# Fitting a nanobody to bacterial single-stranded DNA-binding protein

This site on bacterial single-stranded DNA-binding protein mixes charged side chains with hydrophobic patches and exposed backbone. A binder must cover the greasy surface while compensating any polar groups it takes away from water. All structures and binding effects here are computed predictions, not experimental measurements.

Target sequence: MVNSVILVGRAGRDPEMRYFESGRVKTTFSLAVNRPTKEKETDWFDIEIWGRQAEIAGEYVRKGSLIGVEGRLDFNRWTDDGGNKNVKPIVHAQNLRLLGSKRDNAGESFDSDFR

Starting nanobody: DVQLVESGGGLVQAGGSLRLSCAASGFIVRRAATYWGRQAPGKGREWVSGIARPRDSTAYASSVKGRFTISRDNAKNTLYLQMNNLKPEDTALYYCARTGIDLDTQEPYEYWGQGTQVTVSS

Structure prediction before any mutation:
Amino acid sequence: MVNSVILVGRAGRDPEMRYFESGRVKTTFSLAVNRPTKEKETDWFDIEIWGRQAEIAGEYVRKGSLIGVEGRLDFNRWTDDGGNKNVKPIVHAQNLRLLGSKRDNAGESFDSDFR
Amino acid sequence: DVQLVESGGGLVQAGGSLRLSCAASGFIVRRAATYWGRQAPGKGREWVSGIARPRDSTAYASSVKGRFTISRDNAKNTLYLQMNNLKPEDTALYYCARTGIDLDTQEPYEYWGQGTQVTVSS
């Protein structure tokens, strides 16, 4: 059985990074992928990444970063208050590629991340 | 060039307190997932505590929870570990660490300092 997805796009916001018990770390962000159509439509993907790659994503990915991810597609499913069933795809990234220039990826915009 | 310099270790009696510092350069501590680890003689490395962005998400190993507190000073680019109610089993070399990436090869690597020795006498 095969479940594999490869995406190249731009991060929609700065990532959120969280530590969990035992030192596990997760980073999440949204990824905008333009369709190759005349209308230039955009598909949005929720990206979840763990471990060392999560630490890299948390430090180096910013809103607008050009990044590649390889991983698997999973689906979160729930029923809302109105009884409607919902499905949300989540990409569980296994590999992250920083595709911008070295200057773009060197962390030159340090002050904008402080909150 | 990333550097991590730990300080604040020493000899302390059981029940005592120490505050460790990790001065960082070459990256911004606030943006990174940085952590404290320790290594007792003859044992493997143990993750102790980590702090991450944004809202200073913190976590602790069960062996130190309630006794140790991680924090950072973003103006000084420095990570801290406040250690209270120290026990002899806390004796170890304490180091701070961070994962970086080689932008040319995109291979992750782990950086850690030389560490600072903490010795807790009974």
């Amino acid at each position: 059985m095969v479940n594999s997805v490869i995406l190249v796009g731009r991060a929609g916001r700065d990532p959120e990074m969280r530590y969990f018990e035992s030192g596990r770390v997760k980073t999440t962000f949204s990824l905008a992928v333009n369709r190759p159509t005349k209308e230039k439509e955009t598909d949005w993907f929720d990206i979840e990444i763990w471990g060392r790659q999560a630490e890299i994503a948390g430090e180096y990915v910013r809103k607008g970063s050009l990044i590649g991810v390889e991983g698997r597609l999973d689906f979160n499913r729930w029923t809302d208050d109105g009884g409607n069933k919902n499905v949300k795809p989540i990409v569980h990234a296994q590999n992250l590629r920083l595709l911008g220039s070295k200057r773009d990826n060197a962390g030159e915009s340090f002050d904008s991340d402080f909150r | 060039d990333v550097q991590l310099v730990e300080s604040g270790g020493g000899l302390v009696q059981a029940g005592g307190s120490l505050r460790l510092s990790c001065a960082a350069s070459g990256f911004i501590v606030r943006r990174a997932a940085t952590y404290w680890g320790r290594q007792a003689p003859g044992k493997g490395r143990e993750w102790v505590s980590g702090i991450a962005r944004p809202r200073d998400s913190t976590a602790y190993a069960s062996s130190v929870k309630g006794r140790f507190t991680i924090s950072r000073d973003n103006a000084k680019n420095t990570l801290y570990l406040q250690m209270n109610n120290l026990k002899p089993e806390d004796t170890a070399l304490y180091y701070c660490a961070r994962t970086g990436i080689d932008l040319d090869t995109q291979e992750p690597y782990e950086y850690w300092g030389q560490g600072t020795q903490v010795t807790v006498s009974s």

Numbering is sequential along each chain and follows no antibody scheme. Target residues are labelled as such; all others belong to the binder. Each step modifies the incumbent, the best design so far.

## Step 1: T105S/P108I

Per the model, T105S/P108I probably boosts affinity for the target. In the CDR3 loop, P108 only grazes target R52, whereas I108 lies against target R52, Q53 and I56. Position 105 brushes target R97 before and after. Better hydrophobic coverage of the helix is a plausible cause, though neither substitution is tested alone. Both are carried forward.

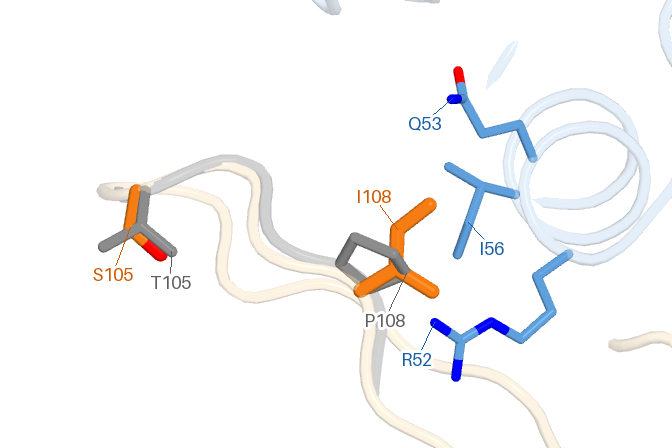
P108I and T105S, with old side chains gray, new ones orange, and target R52, Q53 and I56 blue. These views use one predicted model apiece and draw its polar contacts as dashes; only those that persist from model to model count as bonds in the text.

## Step 2: S105R/E110D

S105R/E110D is worth a look, because it is predicted to impair binding. R105 finds no stable partner. D110, also in CDR3, keeps the salt bridge to target R52, but both it and T99 lose their packing against that arginine. The shorter acid may fit less well, or R105 may be unwelcome near target R97. The incumbent stays.

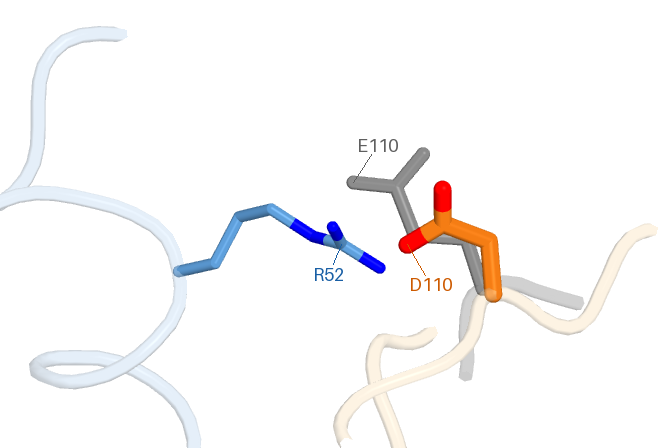
E110D beside target R52.

## Step 3: R31N/S57D/I101F

What R31N/S57D/I101F does to predicted binding is weaken it. In CDR1, N31 removes a positive charge near target R62 but makes only glancing contacts. In CDR2, D57 loses serine's light touch on target M17 and R18. F101 meets target I56, Y60 and L98, as isoleucine does. A33 and A52 also slip off target Y19, but no single substitution can be blamed. None is kept.

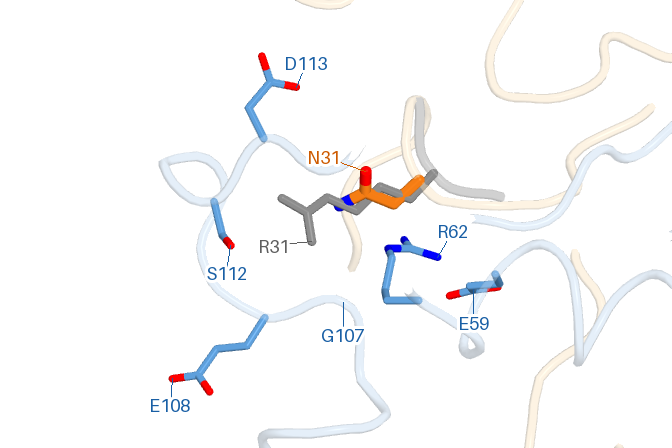
R31N with nearby target residues, including E59 and R62.

## Step 4: A32H

A32H is under evaluation, and the result is a far looser predicted binder than the incumbent. Alanine scarcely reaches target E59, while histidine presses against it and forms a hydrogen bond. Yet A33 loses target E55 and T99 loses target R52. The ring probably displaces its neighbors, costing more than the new contacts repay. A32 stays.

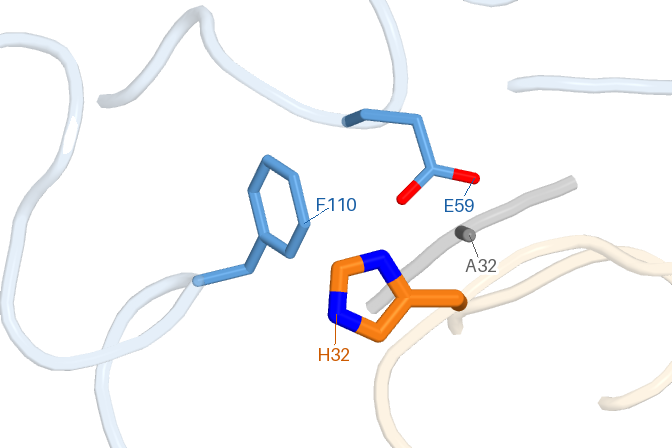
A32H with target E59 and F110.

## Step 5: T99K/I101L/L103W

With T99K/I101L/L103W, the binder is expected to grip the target worse. K99 forms a salt bridge to target E55 but leaves target I56. L101 keeps isoleucine's partners, and W103 spreads onto target Y60, L98, S101 and K102. Meanwhile, the salt bridges from D104 to target K102 and from E110 to target R52 disappear, suggesting that added bulk disturbs CDR3. The set is dropped.

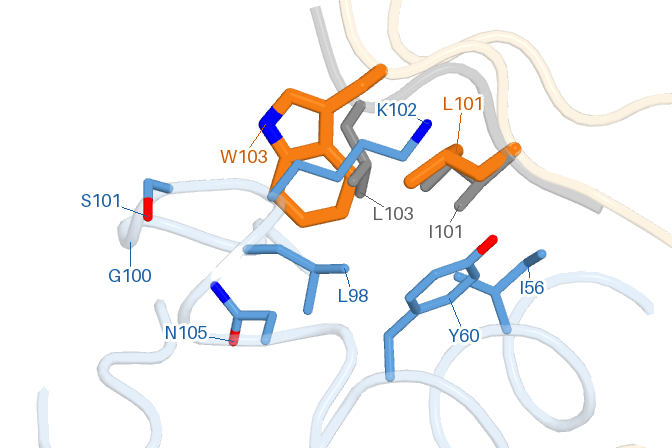
L103W and I101L amid target residues including I56, Y60, L98, K102 and N105.

## Step 6: T99Q

Per the model, T99Q probably lowers affinity. Glutamine still rests on target R52 and E55, but lacks threonine's hydrogen bond to that glutamate and its contact with target I56. E110 also loses its salt bridge. A short, branched side chain seems better matched to this helix, and T99 stays.

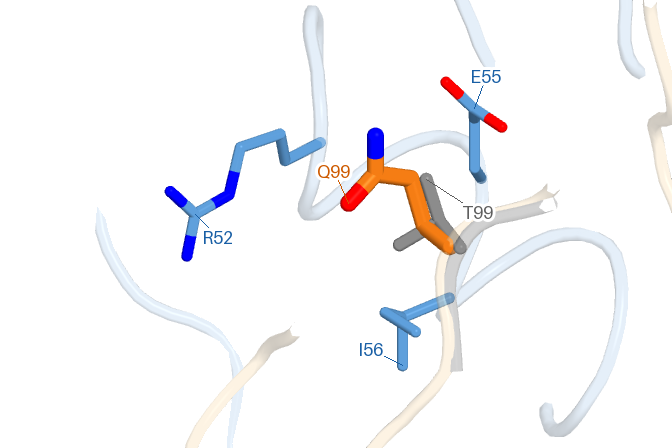
T99Q with target R52, E55 and I56.

## Step 7: R53G/P54N/T99I

R53G/P54N/T99I merits a look, because it improves computed binding. In CDR2, G53 gives up a hydrogen bond to the backbone of target G58 but removes a positive charge near target R62. N54 loses proline's contact with target E16. I99 keeps threonine's packing without its hydrogen bond.

Elsewhere, S57 gains a hydrogen bond to the backbone of target Y19, and R31 and A32 settle against target R62 and E59, respectively. Less repulsion and more flexibility may let the loops seat better. This variant becomes the incumbent.

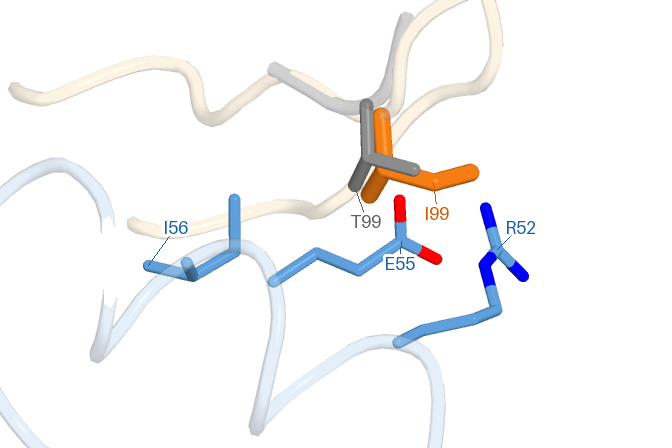
T99I with target R52, E55 and I56.

## Step 8: I99T

What I99T does to modelled binding is strengthen it. Both branched side chains cover target R52, E55 and I56, but threonine's hydroxyl also hydrogen-bonds to the first two, which probably explains its advantage. The previous gain therefore appears to come from R53G/P54N, despite T99I. The new incumbent keeps that pair and restores T99.

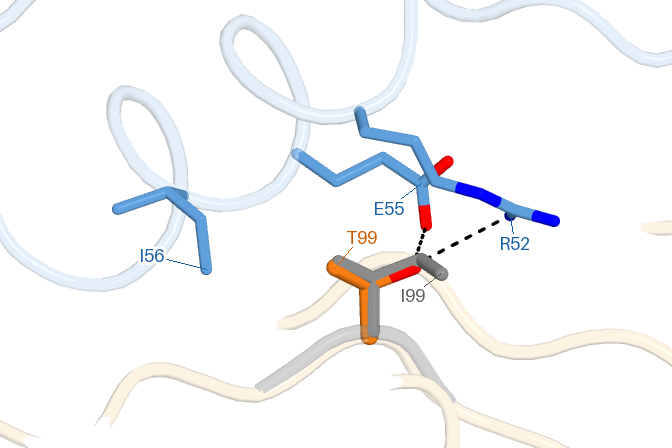
I99T with target R52, E55 and I56.

## Step 9: R31N/A32W/G53Y

The candidate is R31N/A32W/G53Y, and it is predicted to bind far more loosely than the incumbent. Beforehand, R31 and A32 lie against target E59, and G53 skims target M17. The variant cannot be placed reliably, so there are no new contacts to interpret. Crowding by the aromatic rings is only a guess. The incumbent stands.

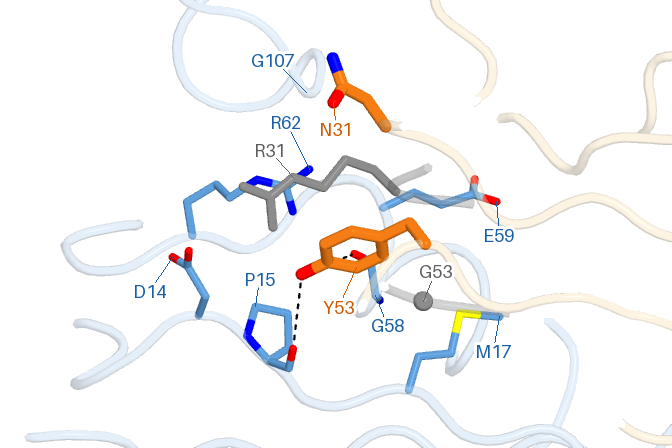
R31N and G53Y with target residues including M17, E59 and R62.

## Step 10: A32G

With A32G, the predicted grip is about the same. Alanine's packing against target E59 gives way to faint contacts, and R98 loses its hydrogen bond to target Y60, with little apparent cost. Given the histidine result, smallness seems more important here than the methyl contact. The incumbent keeps A32.

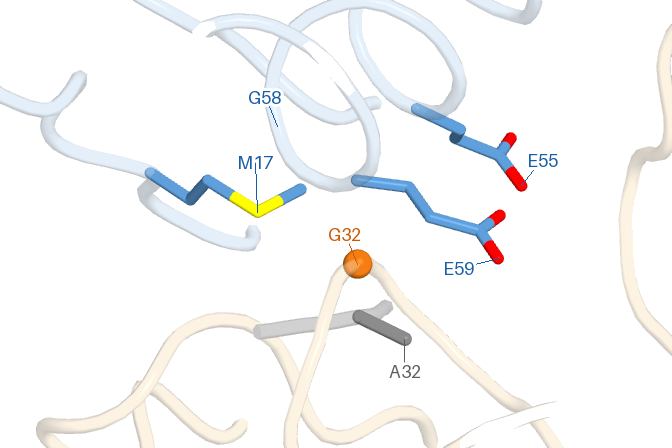
A32G with target M17, E55, G58 and E59.

## Step 11: G50W

Per the model, G50W probably lowers affinity sharply. This CDR2 glycine just reaches target Y19. Tryptophan lies against target Y19 and E55, but framework W47 loses the former and A33 the latter. The indole appears to take space from existing partners, and it is not kept.

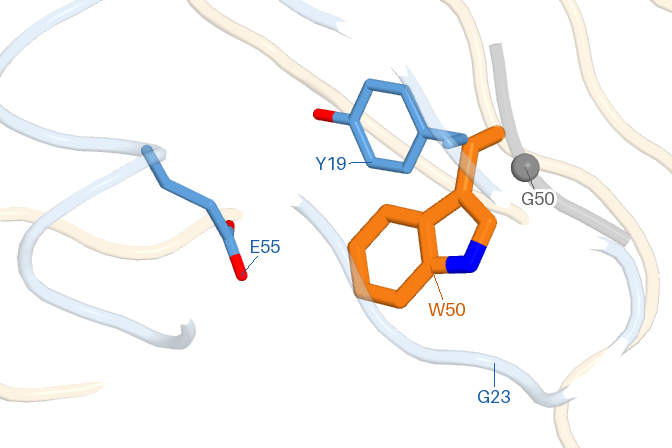
G50W with target Y19, G23 and E55.

## Step 12: G50V

G50V deserves attention, because it greatly impairs predicted binding. Valine contacts target Y19, and A33 gains contacts, but W47 and A59 lose that tyrosine and A59 also leaves target F20. Since even valine is costly, glycine probably provides room that the target's ring needs. G50 stays.

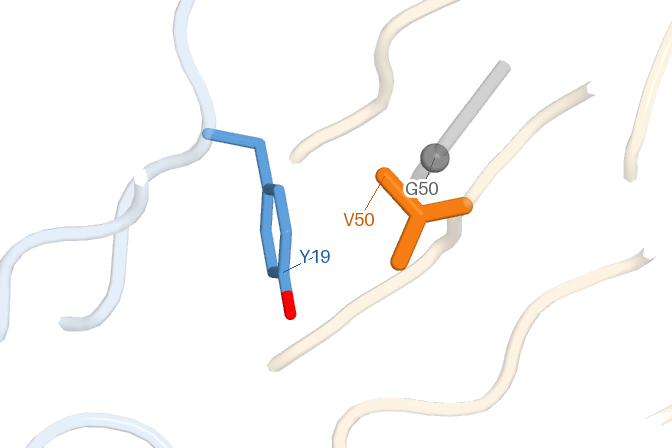
G50V beside target Y19.

## Step 13: T34I/S105T

What T34I/S105T does to computed binding is leave it essentially as is. Position 34 in CDR1 only skims target Y19 with either side chain, and T105 adds a faint touch on target R97. Both positions seem peripheral, and the incumbent is unchanged.

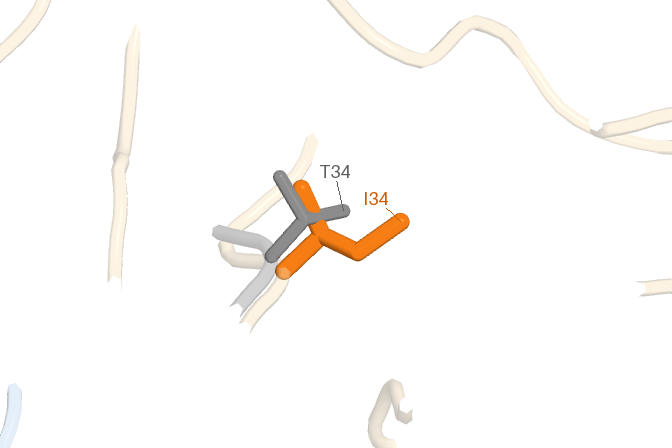
T34I, with no target residue close enough to draw.

## Step 14: S57K

Here S57K is evaluated, and the modelled binder is far looser than the incumbent. Serine nestles against target R18 and hydrogen-bonds to the backbone of target Y19. Lysine loses both interactions and merely brushes target M17. Its length probably prevents that close approach, and its charge may be repelled by target R18. S57 stays.

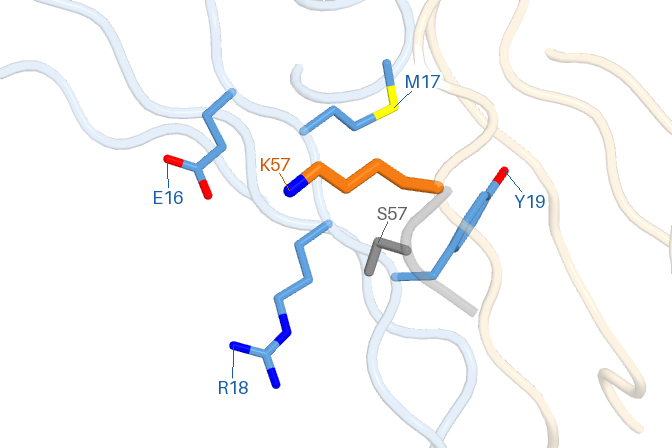
S57K along target E16, M17, R18 and Y19.

## Step 15: T58L

With T58L, the binder is expected to hold the target about as well. Either side chain at this CDR2 position makes only marginal contact with target Y19, so extra hydrophobic surface likely has little to cover. The incumbent retains T58.

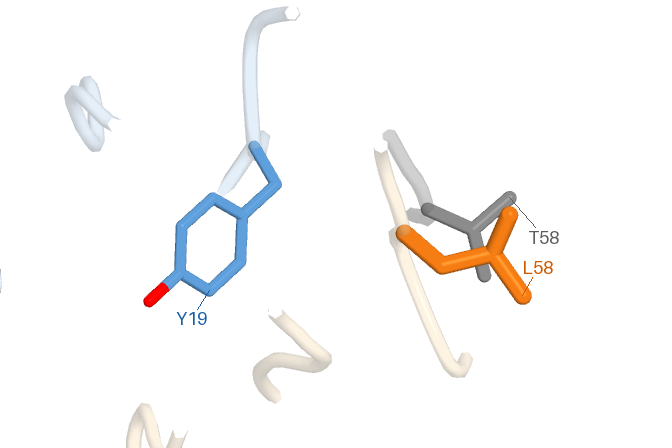
T58L beside target Y19.

## Step 16: R55N/Q106W

Per the model, R55N/Q106W probably lowers affinity a great deal. In CDR2, N55 trades a light touch on target E16 for a hydrogen bond to the backbone of target M17. In CDR3, W106 still covers target R97 and L98 but loses glutamine's hydrogen bond to the latter's backbone. R98 and L103 also lose their hold on target Y60. These losses may outweigh the gains, though the substitutions are not separated. Neither is kept.

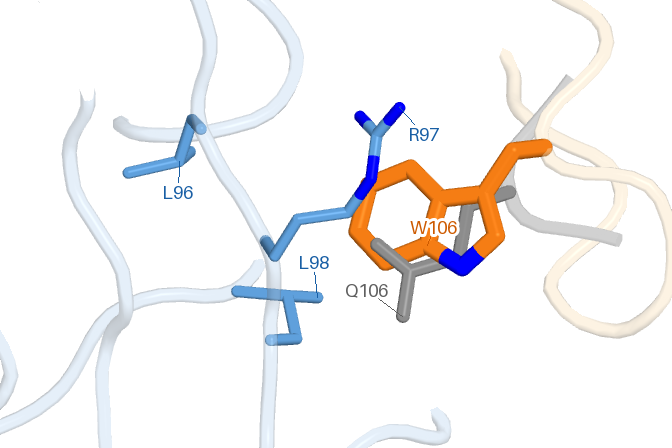
Q106W with target L96, R97 and L98.

## Step 17: G53Y

G53Y is worth examining, because it severely impairs modelled binding. Where glycine only skims target M17, tyrosine reaches target P15 and G58 and hydrogen-bonds to the proline's backbone. However, R31, A52 and S57 lose packing against target E59, Y19 and R18, respectively. Bulk here seems to unseat the neighboring residues, so G53 stays.

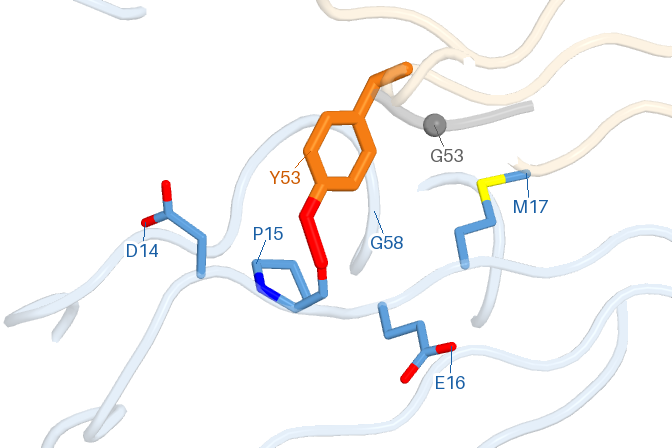
G53Y with target residues including P15, M17 and G58.

## Step 18: S57W/I101F/Q106W

What S57W/I101F/Q106W does to predicted binding is weaken it greatly. The tryptophans preserve packing but forfeit the hydrogen bonds to the backbone of target Y19 and L98. F101 exchanges target Y60 for target L98. The missing hydrogen bonds are a plausible cause, although the individual effects are unresolved. The set is dropped.

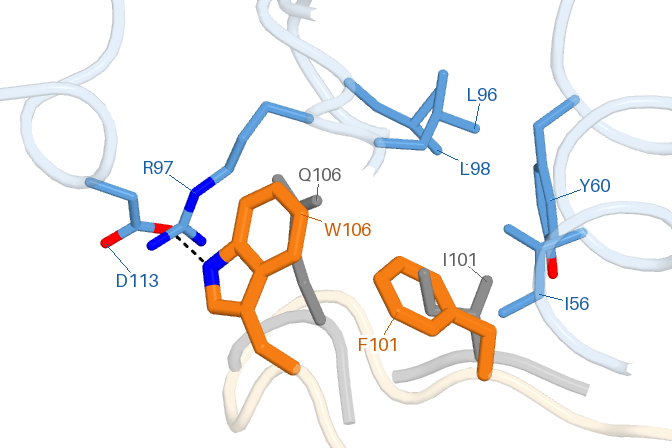
Q106W and I101F with target residues including I56, Y60, R97 and L98.

## The design with R53G/P54N/T105S/P108I

The best design overall is the incumbent from step 8. It is predicted to bind far better than the start, with moderate confidence in its interface.

Final sequence: DVQLVESGGGLVQAGGSLRLSCAASGFIVRRAATYWGRQAPGKGREWVSGIAGNRDSTAYASSVKGRFTISRDNAKNTLYLQMNNLKPEDTALYYCARTGIDLDSQEIYEYWGQGTQVTVSS

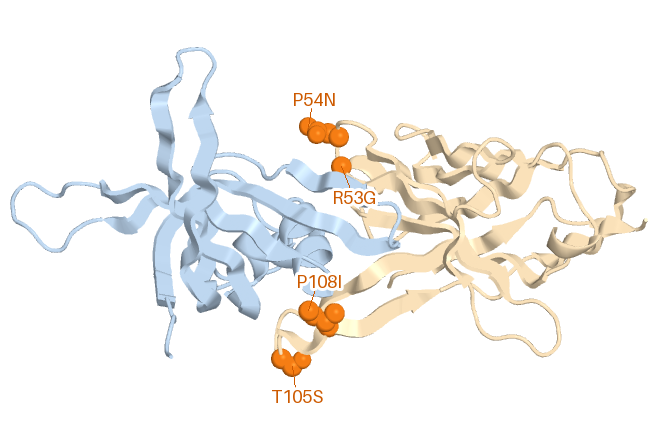
The whole final complex, with the target pale blue, the binder pale orange, and side chains that differ from the start as orange spheres.

## What this target wants from a binder

Against the helical face around target R52, E55 and I56, the predictions favor compact, hydrogen-bonding T99, supported by hydrophobic I101 and I108. Salt bridges surround this patch, joining R98 to target E59, D104 to target K102, and E110 to target R52.

Along the target's strands, they favor room and polar partners for exposed backbone. G50 appears to let target Y19 rest among W47, A52 and A59. Small, polar S57 bonds to the backbone of target Y19. Q106 does the same for target L98, although it is never varied alone. Glycine suits position 53, and alanine or glycine suits 32. Positions 34, 58 and 105 tolerate modest changes.

The predictions argue against bulk at 32, 50 and 53, long side chains at 57 and 99, and trading backbone hydrogen bonds for aromatic surface. On this target, a larger side chain often gains contacts of its own while its neighbors lose theirs.